# Nanobody design against a Fis family transcriptional regulator

The target is a Fis family transcriptional regulator from Burkholderiaceae, and the sequence used may be just one domain of it. The site is largely helical, with loops at its edge, and mixes hydrophobic side chains with polar groups and accessible backbone. All structures and effects described here are predictions, with no measurements behind them.

Target sequence: MVAACRASLPALSATIVPLSSPVSSMSRSSFRSASRRTSRKPRTREQLLPLPASKVRALSLEHHLALTALRGGHGSVEQMSVLLKVVYLVYFMAQAVHDPVDPGLLRTAEAALQCCGLRGHHQGCWTLSEADHDVLAQVLTLHDGQLGALPSFRYADGWARIHAFLASDAQSPLPDPADA

Starting nanobody: QVQLQESGGGLVQAGGSLRLSCAASGRISSNYYMGWFRQAPGKEREFVATINLSSGSTYYTDSVKGRFTISRDNAKNTVYLQMNSLKPDDTAVYYCAAYEYRLLRSLYSPIEYYWGQGTQVTVSS

The two are predicted to dock like this:
């Protein structure tokens, strides 16, 4: 409860005692840095291939375990962070190859996580409804496909865009609805 | 730079109603929340209700669901808390708050609140 001491929230309002959930969130350390040389060089063969199958499996497992933990009431801010980053990675990696992923699906997933974050922050309960779980499962399935099919430099570029977003003042990297 | 002015508190019998108002001055970004917290004697300040000023999405603590309603009037930069079926346990100083909540950034950083001065609500049995 990061803001508990400052926000004067009820005494650790996690009155629902979550079962401990050691589900690890996705770590940035699993991906090697981009080119070690100057920019503008041709992509290496490794950068043009997808991530190794074993790494794809490990990432997918981490993402789906994070979703399960939040659905079961055993999640924390860590699982929230993992899933939100995956929502944004799906968008960035699809945009890079002009894949028509439905932005409405991604906005719905973002909203589900926003509700989860408000519950977690104000009441200490990091949970998802069944409907919200199903939306996020669709996003994770899309991302599994991206990890298995797209060149690994697209994954690296997706992370670079997340870091740029975090350094900006923007509220969301997702496009606004047509009539926002 | 955001200033909040509360009104509408008072003394009411159990089962009665009150409507709190909170007017904001200054510039508020589209992704701000405004809401209400309360602090009873000897207790920590607790969350009551909040509304996103852009989308109108609302969120309530469980003890007030079905009894309290938060709403907004964007033309007046004002948020209201309609409190019905009041109970003695609702007795507290009610504080209006305005805050920005950026989902990914706010997960790891304390939320920075703008607070009103508070208004006393007393529910007698």
């Amino acid at each position: 409860m990061v803001a508990a001491c400052r926000a004067s929230l009820p005494a650790l309002s996690a009155t629902i005692v979550p079962l401990s959930s050691p589900v690890s969130s996705m770590s940035r350390s699993s991906f090697r840095s981009a080119s070690r040389r100057t920019s503008r060089k041709p992509r290496t063969r490794e950068q043009l291939l997808p991530l190794p199958a074993s790494k794809v499996r490990a990432l997918s497992l981490e993402h789906h375990l994070a979703l399960t933990a939040l659905r079961g009431g055993h999640g924390s801010v860590e699982q929230m962070s993992v899933l939100l980053k995956v929502v944004y990675l799906v968008y960035f990696m699809a945009q890079a190859v002009h894949d028509p992923v439905d932005p409405g699906l991604l906005r719905t997933a973002e909203a589900a996580l926003q509700c989860c974050g408000l519950r977690g922050h104000h009441q200490g309960c990091w949970t998802l409804s069944e409907a919200d779980h199903d939306v996020l499962a669709q996003v994770l399935t899309l991302h599994d496909g991206q990890l298995g099919a797209l060149p690994s430099f697209r994954y690296a570029d997706g992370w670079a865009r997340i870091h740029a977003f975090l350094a900006s003042d923007a509220q969301s990297p997702l496009p606004d609805p047509a009539d926002a | 730079q955001v200033q909040l002015q509360e009104s509408g508190g008072g003394l009411v019998q159990a089962g009665g109603s009150l409507r709190l108002s909170c007017a904001a001055s200054g510039r508020i970004s589209s992704n701000y929340y405004m809401g209400w917290f309360r602090q009873a004697p000897g207790k920590e300040r607790e969350f009551v209700a909040t509304i996103n000023l852009s989308s109108g999405s609302t969120y309530y603590t469980d003890s007030v669901k079905g009894r309290f309603t938060i709403s907004r009037d964007n033309a007046k930069n004002t948020v209201y808390l309609q409190m019905n079926s009041l109970k003695p346990d609702d007795t507290a100083v009610y504080y209006c708050a305005a805050y920005e909540y950026r989902l990914l950034r706010s997960l790891y950083s304390p939320i920075e609140y703008y607070w009103g001065q508070g208004t006393q609500v007393t529910v007698s049995s």

Numbering is sequential along each chain and follows no antibody scheme. At the start, the nanobody's CDR3 supplies most of the contacts, touching the target's helical stretches V77–Y88 and L113–H122 and reaching F165–Q171. CDR1 and the framework also take part.

## 1. R102->N/R105->K

Both substitutions are in CDR3. R102 hydrogen-bonds to the backbone of target D169 and rests against Q171, while R105 bonds to the backbone of target S168.

The design is predicted to bind more tightly than the starting nanobody and becomes the best design so far. The pose shifts. N102 hydrogen-bonds to target Y88 and Q171 and lies against F165. K105 bonds to the backbone of target F165, S168 and A170 and packs against F165 and L166. A compact amide and a lysine amine plausibly fit these polar groups better than bulky arginines, though neither substitution is tested alone.

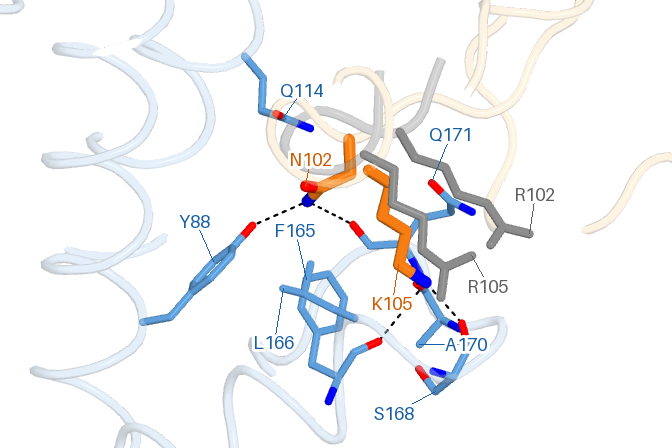
R102->N/R105->K near target Y88, F165, S168, A170 and Q171, with old side chains in gray, new ones in orange and target residues in blue. Only one of the repeated predictions is pictured each time, with dashes for its possible hydrogen bonds; some don't hold up in repeat predictions, and the text doesn't count them.

## 2. L103->E/I111->H

In CDR3, L103 packs against target M80 and L84, and its backbone hydrogen-bonds to Q114. I111 lies against target H121.

Predicted affinity decreases sharply, and the pair is dropped. The model finds no reliable arrangement for the complex, so new contacts cannot be described. Burying a carboxylate beside methionine and leucine is a likely cost, but the histidine may share the blame.

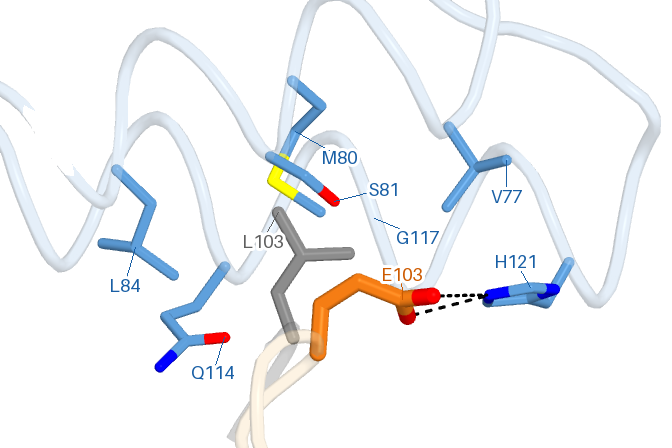
L103->E with target M80, L84, Q114 and their neighbors.

## 3. T58->M

T58, in CDR2, has no consistent contact with the target.

With methionine here, the nanobody is predicted to bind more tightly, and the substitution is carried forward. M58 makes no lasting contact either. Its neighbor Y59 gains packing against target L118, while the binder's Y99 loses it. The effect may be indirect, but the contacts do not establish a cause.

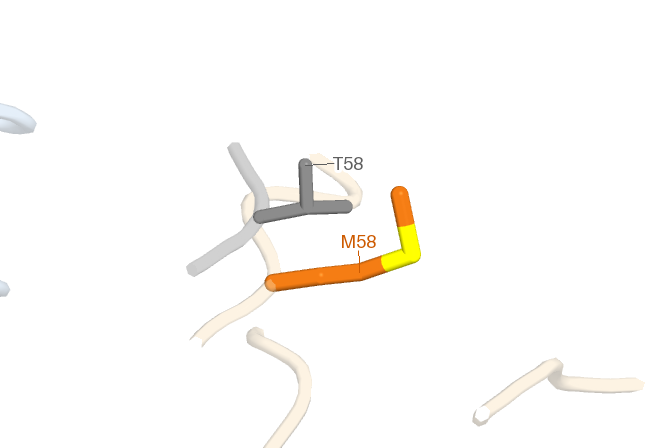
T58->M, with no target residue near enough to be drawn.

## 4. Y59->L

Y59, also in CDR2, lies against target C115 and L118.

Predicted affinity increases, making this the best design so far. L59 keeps the contact with target L118 and packs against R119. A smaller aliphatic side chain probably fits more easily between the leucine and the arginine's hydrocarbon stem.

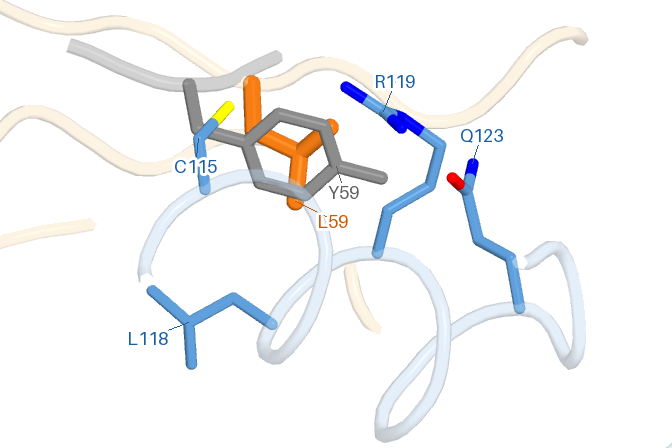
Y59->L beside target C115, L118, R119 and Q123.

## 5. Y101->T

Y101 in CDR3 covers target Q114, G117 and L118. Its backbone hydrogen-bonds to Q114, and it also bonds to the backbone of G117.

The threonine design is predicted to bind far more weakly, so tyrosine stays. T101 only grazes target Q114 and Q171, and the binder's N102 and L103 lose packing against F165 and M80, respectively. Glycine leaves an open patch on a helix, which a ring can cover and a short side chain probably cannot.

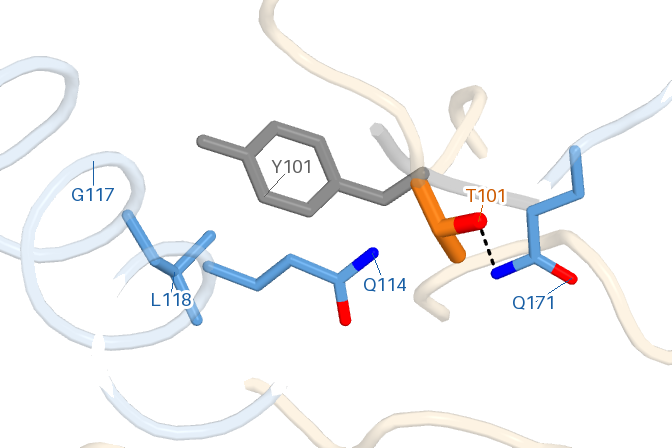
Y101->T near target Q114, G117, L118 and Q171.

## 6. Y101->V

Valine now replaces the same tyrosine, which spans target Q114, G117 and L118.

Again predicted affinity decreases greatly, and the substitution is discarded. V101 keeps the backbone bond to target Q114 and touches L118, but leaves G117 uncovered, and the binder's L103 loses contact with L84. Hydrophobicity alone seems insufficient without the reach of a ring.

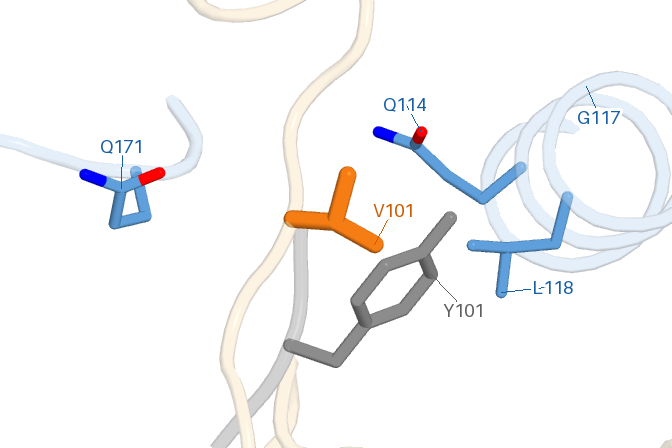
Y101->V with target Q114, G117, L118 and Q171.

## 7. L103->A

This substitution shortens the CDR3 leucine that sits against target M80 and L84 and bonds to Q114 through its backbone.

The design is predicted to bind more tightly and takes over as the best design so far. A103 retains the M80 contact and the backbone bond, giving up only L84. Leucine may be slightly crowded here, with a methyl group enough to let the loop settle.

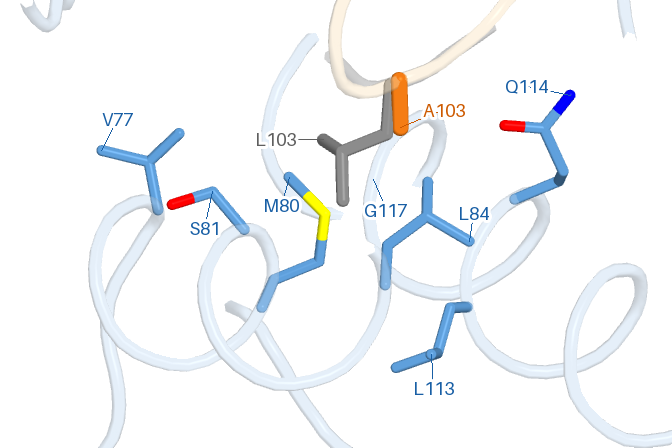
L103->A among target M80, L84, L113 and Q114.

## 8. S30->L

S30, in CDR1, forms no regular contact with the target.

Predicted affinity is essentially unchanged, and serine is retained. L30 finds no stable partner either, so the added hydrophobic surface apparently goes unused.

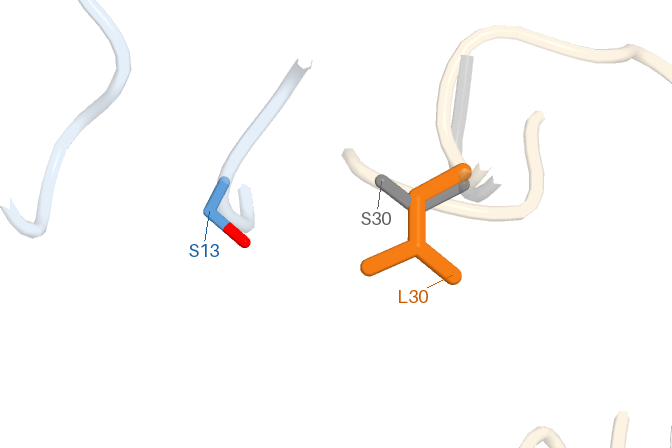
S30->L near target S13, with the earlier binder superimposed on the new pose.

## 9. Y113->L

The binder's Y113, at the end of CDR3, lightly brushes target H121 and H122.

This design is predicted to bind more weakly and is set aside. The pose shifts: the binder's L113, Y99 and I111 all pack against target L12, and I111 leaves H121. The new hydrophobic contacts apparently do not make up for the arrangement that tyrosine supports.

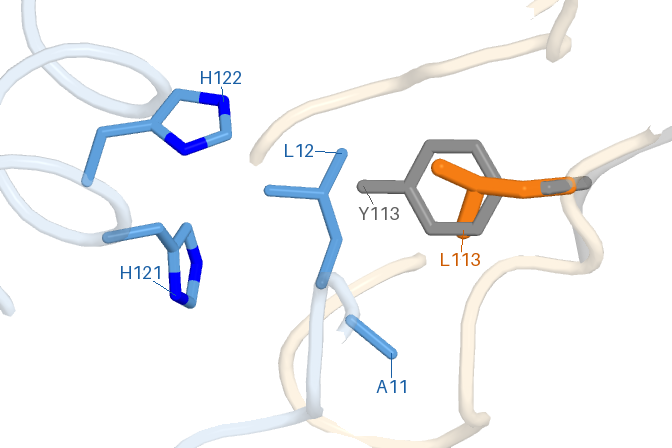
Y113->L with target A11, L12, H121 and H122.

## 10. Y33->L/Y99->F

Y33 in CDR1 packs against target L118, which Y99 in CDR3 only just reaches.

Together the substitutions decrease predicted affinity, and both tyrosines remain. F99 now packs against target L118, while L33 scarcely touches it. Losing the ring at 33 or the hydroxyl at 99 could be responsible, and this design cannot separate them.

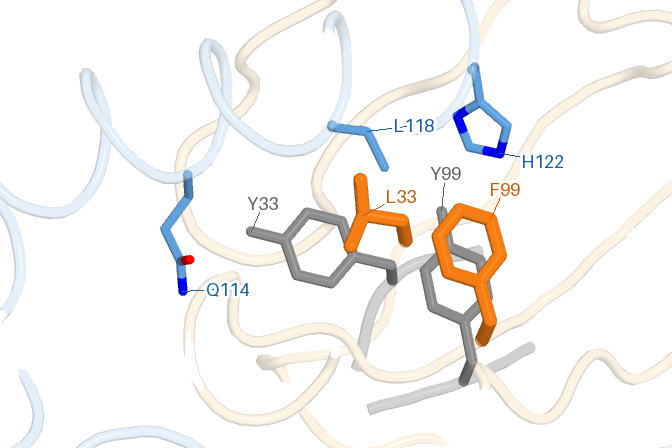
Y33->L/Y99->F around target Q114, L118 and H122.

## 11. S30->A

Alanine replaces the CDR1 serine, which has no persistent target contact.

Predicted binding stays about the same, as does the best design so far. A30 does not engage the target. Taken with the leucine result, this suggests that position 30 contributes little.

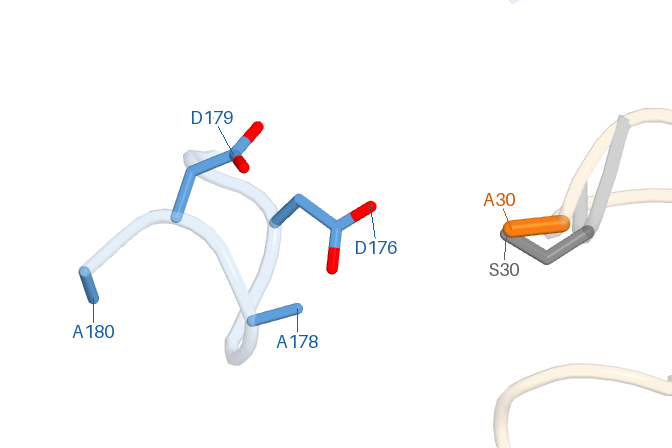
S30->A with target D176, A178, D179 and A180.

## 12. L107->G

L107 in CDR3 makes only glancing contact with target I16, V77 and S81.

The glycine design is predicted to bind more weakly and is not kept. G107 has no lasting contact, and the binder's L59 loses target C115, although its L104 and Y108 gain packing against L166 and V77, respectively. Glycine may loosen the loop as well as remove some hydrophobic cover.

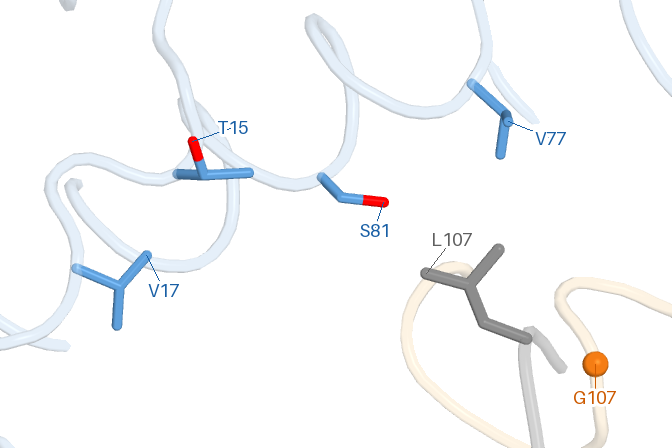
L107->G near target T15, V17, V77 and S81.

## 13. Y99->R

Y99 in CDR3 is in marginal contact with target L118.

A large decrease in predicted affinity follows, so tyrosine is kept. R99 finds no consistent partner. The binder's Y113 gains a hydrogen bond to target H122, but framework T61 loses its bond to Q123. So slight an original contact hardly explains the drop; tyrosine may instead support the shape of CDR3.

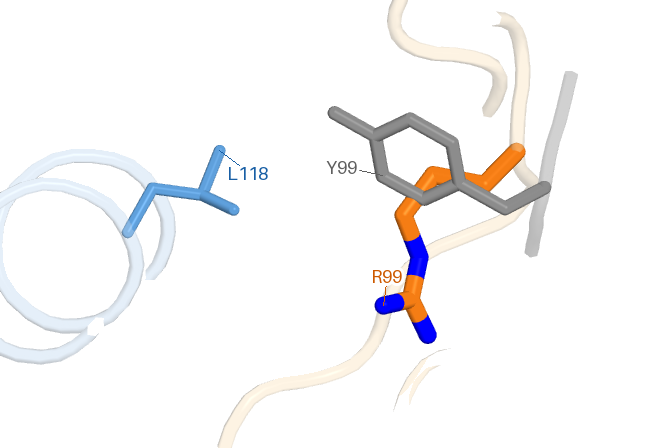
Y99->R beside target L118.

## 14. Y101->W

In the best design so far, Y101 packs against target Q114 and L118, with hydrogen bonds from its own backbone to Q114 and to the backbone of L118.

The design is predicted to bind more weakly, though less severely than with threonine or valine, and is not adopted. W101 spreads over target Q114, G117, L118 and H121 and bonds to the Q114 backbone. Elsewhere, binder L59 loses C115, T61 loses its bond to Q123, and N102 loses the bond from its backbone to Q171. The larger ring probably covers the patch at the cost of displacing other contacts.

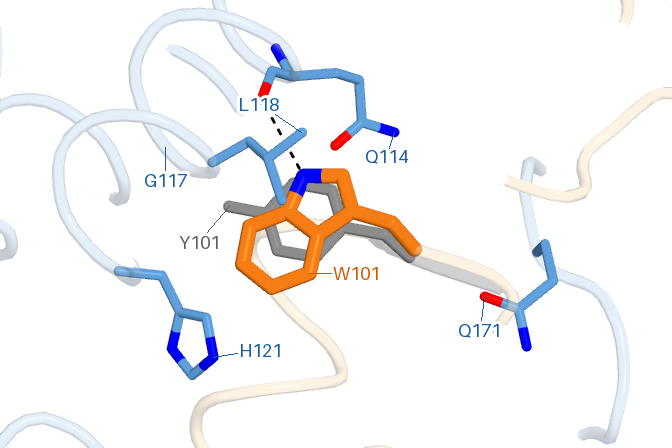
Y101->W over target Q114, G117, L118 and H121.

## 15. T50->P/Y99->W

T50 in CDR2 and Y99 in CDR3 each graze target L118.

Predicted affinity decreases steeply, and neither substitution is retained. P50 and W99 both lack consistent target contact, and the bond from binder T61 to target Q123 disappears. Proline could distort the strand leading into CDR2, or tryptophan could crowd the base of CDR3; their effects are not separated.

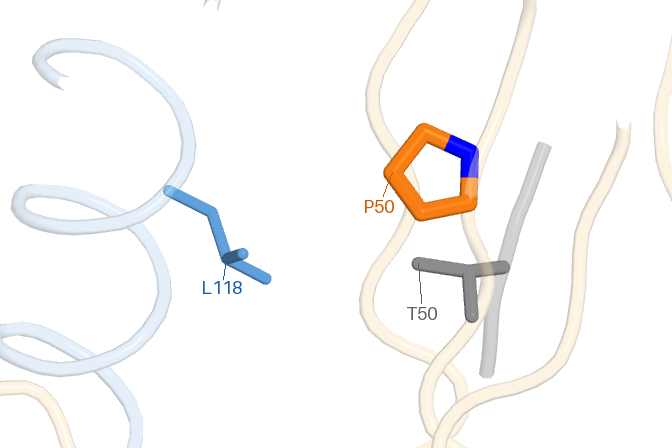
T50->P/Y99->W near target L118.

## The best design and what the target favors

Design 7 is the best overall, carrying T58->M/Y59->L/R102->N/L103->A/R105->K. It is predicted to bind far more tightly than the starting nanobody, and its interface is modelled with confidence.

Final sequence: QVQLQESGGGLVQAGGSLRLSCAASGRISSNYYMGWFRQAPGKEREFVATINLSSGSMLYTDSVKGRFTISRDNAKNTVYLQMNSLKPDDTAVYYCAAYEYNALKSLYSPIEYYWGQGTQVTVSS

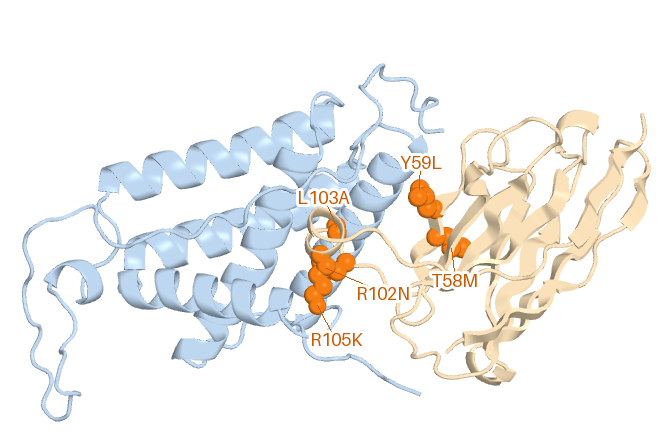
The whole final complex, with the target in pale blue, the binder in pale orange and side chains that differ from the start as orange spheres.

The predictions favor an interface centered on binder positions 101–105. Tyrosine is the preferred residue tried at 101, against target Q114 and L118. A small nonpolar side chain suits 103, next to target M80, and L104, never varied, packs against target S81, L84, K85 and Y88. Asparagine at 102 and lysine at 105 are favored as a pair, offering hydrogen bonds to target Y88 and the F165–Q171 stretch.

Around this core, the models prefer leucine at 59, against target C115, L118 and R119, and methionine at 58 for unclear reasons. Binder F37 and F47 rest on target H122, T61 bonds to Q123, and I111 meets H121. Binder Y99, L107 and Y113 appear worth keeping despite their light contacts, while position 30 tolerates both replacements tried.

The predictions argue against short branched residues or tryptophan at 101, arginine at 99, glycine at 107 and leucine at 113. They also disfavor L103->E/I111->H, Y33->L/Y99->F and T50->P/Y99->W, each judged only as a pair.